A nanobody against a YdhG-like protein

An aspartate sits midway along a helix of the target, offering a negative charge among alanine and leucine neighbours. The site around it spans helical surface and loops of a YdhG-like domain-containing protein from Arthrobacter. Every structure and outcome here is a computed prediction, and none has been measured in the laboratory.

Target: MNEPSPAVDTLLERSDHPLRTTIMFLRTSILALPLPLGEHVKWNAPSYTHEGEDRVTFNLRPVDRVQLVLHRGAAVRDDVGTFVFADPSGLLAPITADRGTVGFTDLDDARAKQERFDALLLAWLQA

Starting nanobody: QVQLVETGGGLVQPGGSLRLSCAASGFTFSDFTMGWARQVPGKGLEWVSYIFPSGITVYQDSVKGRFTISRDNAKSTVYLQMNSLKPEDTAVYYCATFKKDYRSGTLKKSWGQGTQVTVSS

Co-folded model of the target and the binder:
Amino acid sequence: MNEPSPAVDTLLERSDHPLRTTIMFLRTSILALPLPLGEHVKWNAPSYTHEGEDRVTFNLRPVDRVQLVLHRGAAVRDDVGTFVFADPSGLLAPITADRGTVGFTDLDDARAKQERFDALLLAWLQA
Amino acid sequence: QVQLVETGGGLVQPGGSLRLSCAASGFTFSDFTMGWARQVPGKGLEWVSYIFPSGITVYQDSVKGRFTISRDNAKSTVYLQMNSLKPEDTAVYYCATFKKDYRSGTLKKSWGQGTQVTVSS
Repeated sequence: MNEPSPAVDTLLERSDHPLRTTIMFLRTSILALPLPLGEHVKWNAPSYTHEGEDRVTFNLRPVDRVQLVLHRGAAVRDDVGTFVFADPSGLLAPITADRGTVGFTDLDDARAKQERFDALLLAWLQA
Repeated sequence: QVQLVETGGGLVQPGGSLRLSCAASGFTFSDFTMGWARQVPGKGLEWVSYIFPSGITVYQDSVKGRFTISRDNAKSTVYLQMNSLKPEDTAVYYCATFKKDYRSGTLKKSWGQGTQVTVSS
């Protein structure tokens, strides 16, 4: 079981985001993935590390949806020109070869997509 | 109580094929994500493939195109078809299952005993 961060608990306790329940559902889904993850606050949002690198980060700026950014950290990596990721879920909206977003309009949407989201993250975190 | 029993391991030449089976009992098989992991000699445990209740599959990059995971819900069995086997595929292969409990936020996991696959000339 991946451990929830007290700092993320505090951040979400204080949040007035209209979709806070959806954020909490997605947080629970991420922490329940069957591979090691760290959780911490980065960029004023919950962020998830795998093998020491931030890979999945909430973007809480939009208020009409919950967005997550799938990435490989802030710095452009040397292998970005050869990095290839095939999304098994159909949920990822690519920005670059190694960066993309996934969005959820509400809790019902998150529930309907939960299996595809799990598949996306499992594939992403092992890529 | 959950039981997962793997069969189908053995010795095979490079380029050969094996089909692993995992018979499951003690839970509602069709509700659970099934997977295969492997313990490579001298290395840690690594995930190989997952198959979700909907049939969505996920593969480790090193096996993509060579391995195929499938499930038969009527037989409560998950399979791993392994083609074009390489010496680096040599490992103990474990069947696994997991299901998220979204009400409690917990992950339920169970493992089989493993089956040895050896790829050697």

Numbering runs sequentially along each chain, without an antibody scheme. The aspartate is the target's Asp118, and the nanobody meets it with Phe52 of CDR2 and with Lys100 and Tyr102 of CDR3. Each mutant is built on the best design so far, the template, and compared with it. All replacements are in the nanobody.

Q: What happens when P53Y in CDR2 is combined with K100Y in CDR3?

A: The predicted effect is strongly negative. In the template, Pro53 only grazes the target's Glu115, while Lys100 forms a salt bridge with Asp118, hydrogen-bonds to Ser29 and lies against Ala32. The mutant cannot be placed reliably, and the blame cannot be divided between the replacements.

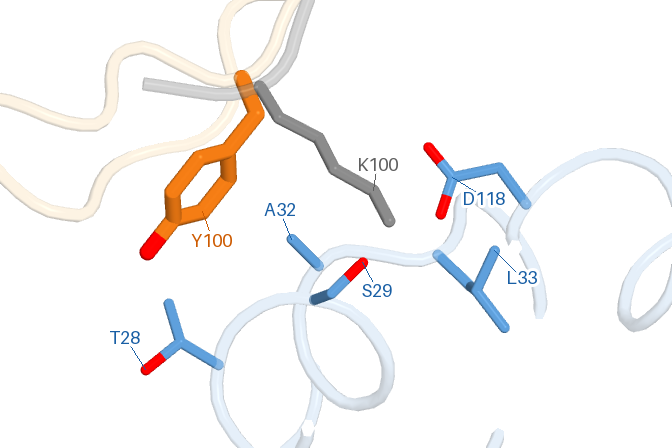
K100Y, laid onto the template's pose near Ser29, Ala32 and Asp118, with the old side chain gray, the new one orange and target residues blue. In every panel, a dashed line is a polar contact in that particular model; the discussion ignores those that don't recur across predictions.

Q: What does K100I do?

A: The predicted effect is neutral, and the template stays. Isoleucine gives up the bonds to the target's Ser29 and Asp118, keeping only the packing on Ala32. Perhaps those exposed polar bonds gain little over bonds to water, so a compact hydrophobic group can compensate.

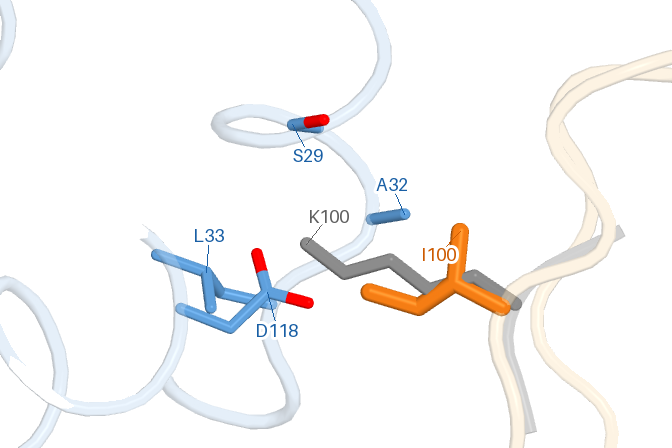
K100I beside the target's Ser29, Ala32 and Asp118.

Q: How does Y50K, in CDR2, fare?

A: The modelled interface deteriorates sharply, and no dependable pose emerges. Tyr50 touches the target's Pro34 and Leu122 only lightly, but both are nonpolar and probably make poor surroundings for a charge.

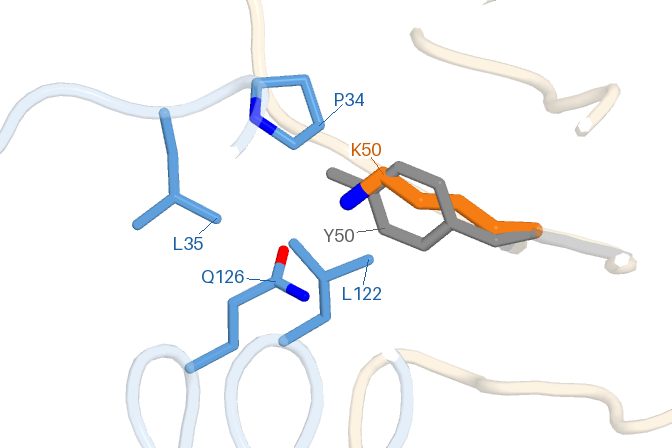
Y50K, laid onto the template's pose near the target's Pro34, Leu35 and Leu122.

Q: What about K100L with T106S, both in CDR3?

A: Together they have a large negative predicted effect. Leu100 rests on the target's Thr28, Ser29 and Ala32 without lysine's polar bonds, while position 106 makes no lasting contact before or after. Isoleucine lost the same bonds harmlessly, so leucine's shape or the second replacement may be responsible.

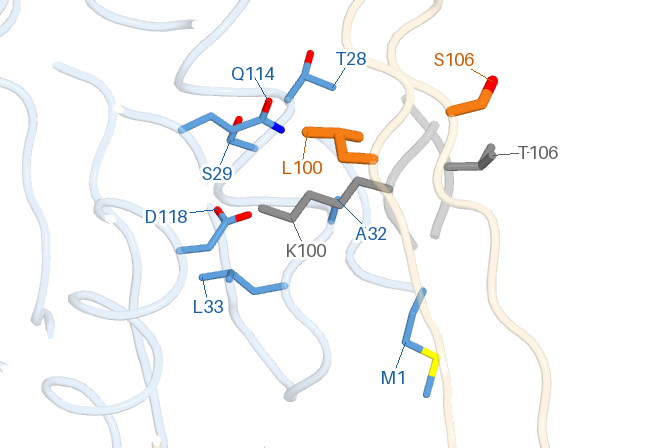
K100L and T106S, with the target's Thr28, Ser29, Ala32 and Asp118.

Q: What follows from S104T, in CDR3?

A: The modelled interface improves, and this mutant becomes the template. Neither serine nor threonine holds a contact with the target, so the contacts do not explain the gain. Threonine's branched side chain may steady the loop.

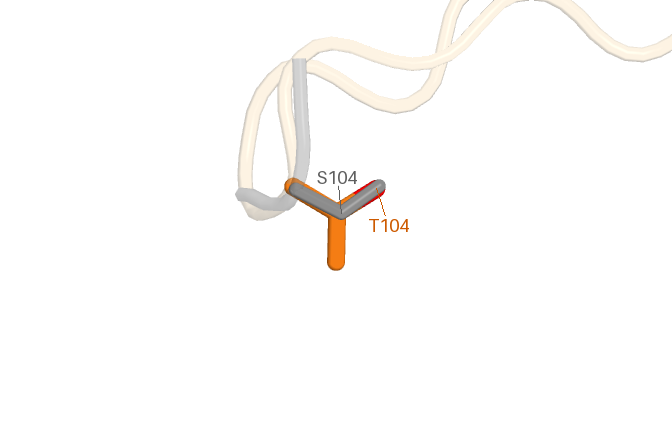
S104T, with no target residue near enough to draw.

Q: How does F98N, in CDR3, compare?

A: Its predicted effect is heavily negative. Phe98 packs against the target's Pro34, which the small, polar asparagine hardly reaches. The nanobody's Trp47 also loses a hydrogen bond to the Pro34 backbone, despite new framework contacts with the target's Gln126. Aromatic faces pair well with proline rings, which probably matters here.

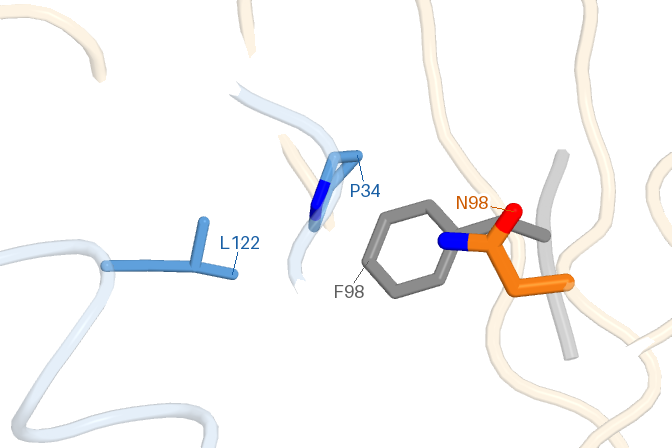
F98N near the target's Pro34 and Leu122.

Q: And Y50L?

A: The modelled interface deteriorates. In this template Tyr50 packs on the target's Pro34 and Leu122, whereas leucine just brushes them, and the nanobody's Phe52 and Val58 also leave Leu122. Taken with the lysine result, this suggests that the position needs a ring's breadth as well as nonpolar character.

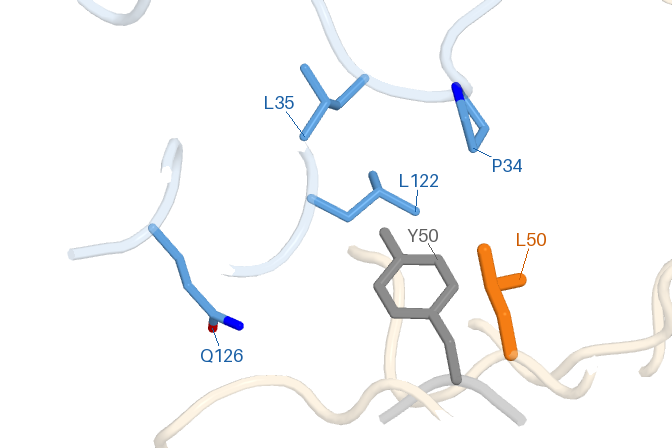
Y50L facing the target's Pro34, Leu35 and Leu122.

Q: What comes of pairing P53Y with F98M?

A: The predicted effect is markedly negative. Tyr53 gains packing and a backbone hydrogen bond with the target's Glu115, but Met98 scarcely meets Pro34, and the nanobody's Tyr50 loses Leu122. The weakened proline contact echoes F98N, though either replacement could contribute.

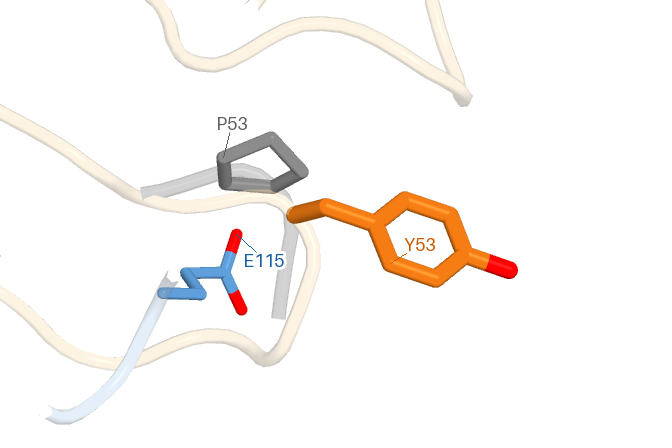
P53Y beside the target's Glu115.

Q: What is the result of F52L, in CDR2?

A: A negative predicted effect. Phe52 spreads over the target's Glu115, Asp118, Ala119 and Leu122, while leucine retains only Glu115 and Ala119. The smaller side chain apparently cannot cover successive turns of the helix as well.

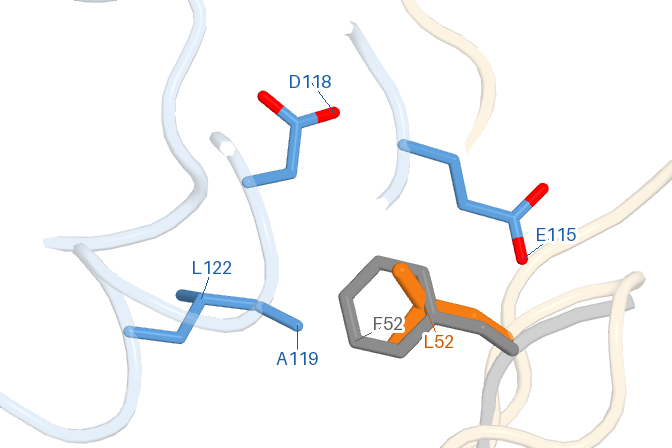
F52L against the target's Glu115, Asp118, Ala119 and Leu122.

Q: What does L107I do in CDR3?

A: The modelled interface deteriorates. Leu107 lies on the target's Ala32 and Pro34, but its isomer keeps only Ala32, and the nanobody's Tyr50 and Phe52 lose their packing on Leu122. Branching closer to the backbone seems to fit this spot less well.

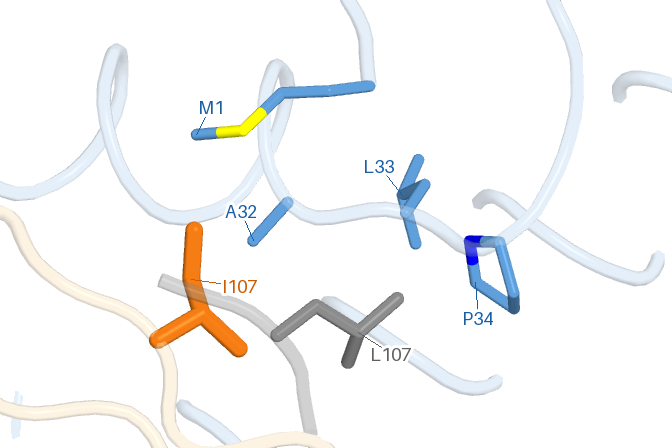
L107I near the target's Ala32 and Pro34.

Q: And the neighbouring replacement, K108F?

A: The predicted effect is positive, and it joins S104T in the template. Neither side chain has a steady target contact. Elsewhere, the nanobody's Trp47 trades its hydrogen bond to Pro34 for packing on the target's Leu122 and Gln126, while Val58 exchanges Ala123 for Pro88. The benefit is presumably indirect, through how the nanobody sits.

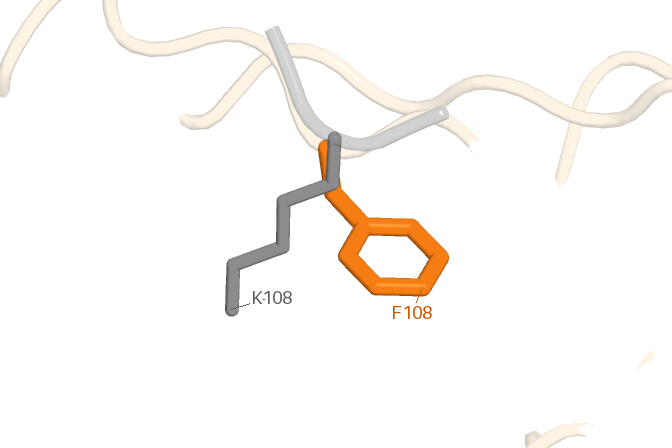
K108F, with no target residue within drawing range.

Q: How does P53V turn out?

A: The modelled interface deteriorates. Valine gains a backbone hydrogen bond to the target's Glu115, as tyrosine did, but the nanobody's Phe52 loses Leu122 and Val58 loses Pro88 and Ala119. Proline may matter more for shaping CDR2 than for its own faint contact.

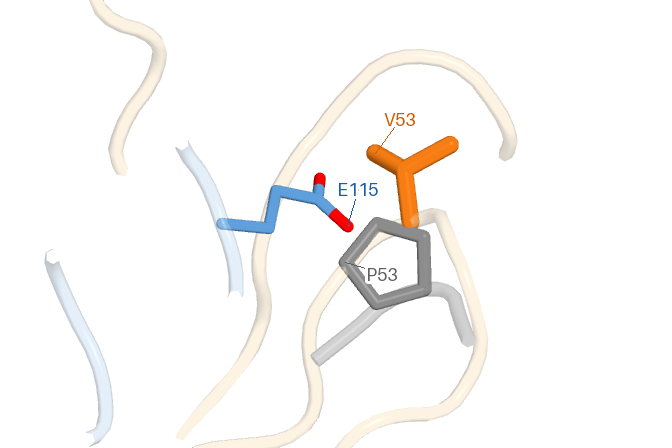
P53V next to the target's Glu115.

Q: What does K100Y do on its own?

A: Its predicted effect is strongly negative. Tyrosine packs on the target's Thr28 and Ala32 without lysine's bonds to Ser29 and Asp118, and the nanobody's Leu107 slips off Pro34. Since isoleucine was tolerated, the ring's bulk is a likelier cause than lost charge alone.

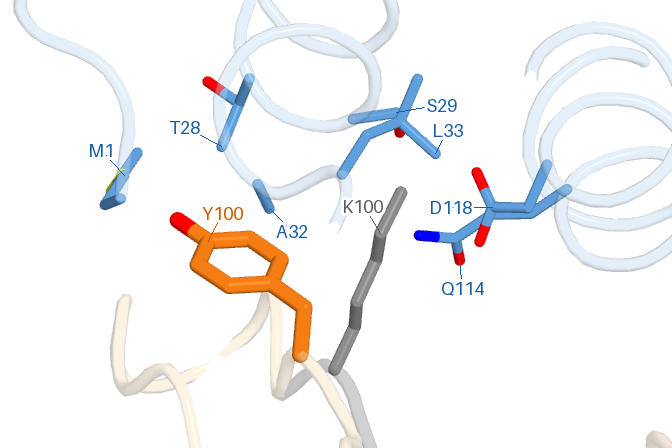
K100Y among the target's Thr28, Ser29, Ala32 and Asp118.

Q: What happens with S54A in CDR2 plus K100R?

A: The modelled interface improves, and both replacements enter the template. Ala54 drops serine's side-chain hydrogen bond to the target's Glu115 but keeps the backbone one. Arg100 preserves the Asp118 salt bridge and the bond to the Ser29 backbone, and packs on Ser29 and Gln114. The nanobody's Tyr102 and Arg103 gain backbone hydrogen bonds to the target's Arg111, although some packing on Phe25, Pro34 and Leu122 is lost. Arginine's reach plausibly helps, but neither replacement is tested alone.

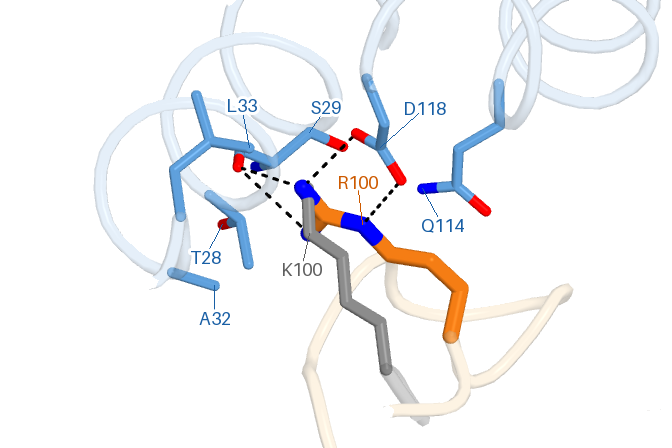
K100R with the target's Ser29, Gln114 and Asp118.

Q: What about F98I together with R100E?

A: The predicted effect is severely negative, leaving no trustworthy pose. The template's Phe98 covers the target's Pro34, and its Arg100 pairs with Asp118. Glutamate would probably repel that aspartate and isoleucine lacks the ring, but their shares are unknown.

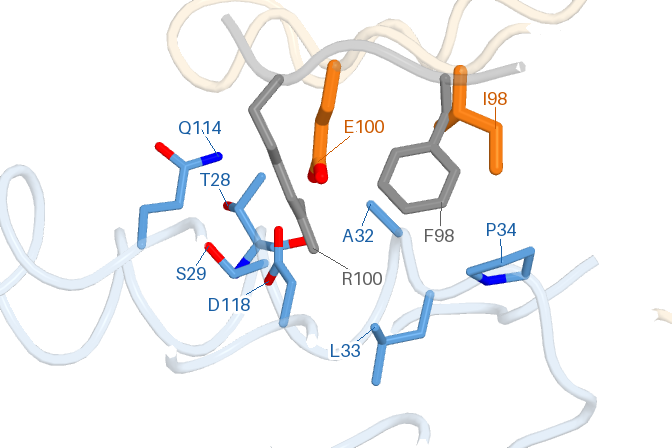
R100E and F98I, with the target's Ser29, Pro34 and Asp118.

The best design overall carries S54A, K100R, S104T and K108F. Its interface is confidently modelled and predicted to be far better than the starting one.

Final nanobody: QVQLVETGGGLVQPGGSLRLSCAASGFTFSDFTMGWARQVPGKGLEWVSYIFPAGITVYQDSVKGRFTISRDNAKSTVYLQMNSLKPEDTAVYYCATFKRDYRTGTLFKSWGQGTQVTVSS

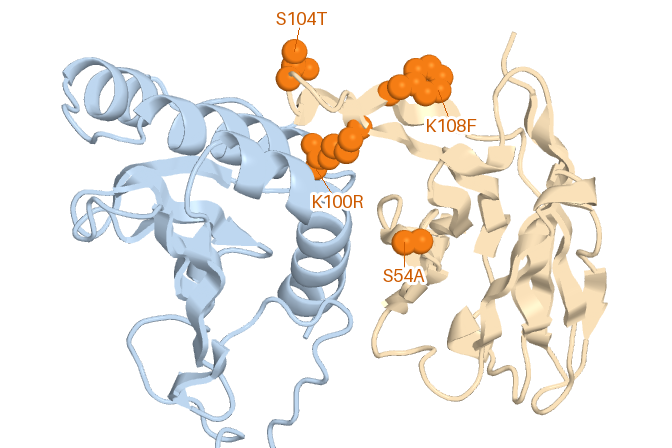
The final complex, with the target pale blue, the nanobody pale orange and the changed side chains as orange spheres.

What, then, does this target want? The predictions favor aromatic rings on its nonpolar surface: the nanobody's Tyr50 on Pro34 and Leu122, Phe98 on Pro34, and Phe52 along the helix from Glu115 to Ala119. The nanobody's Trp47 and Val58 add packing around Leu122. Opposite the target's Asp118, they favor a long, positive side chain at position 100, with arginine in the best design, although isoleucine is tolerated.

They also favor keeping the nanobody's Pro53 and Leu107, while position 54 can bond to the target's Glu115 through its backbone alone. Thr104 and Phe108 help in CDR3 without steady target contacts. The changes to avoid are a charge at position 50, smaller nonaromatic side chains at 50, 52 or 98, and tyrosine, or probably an acid, at 100.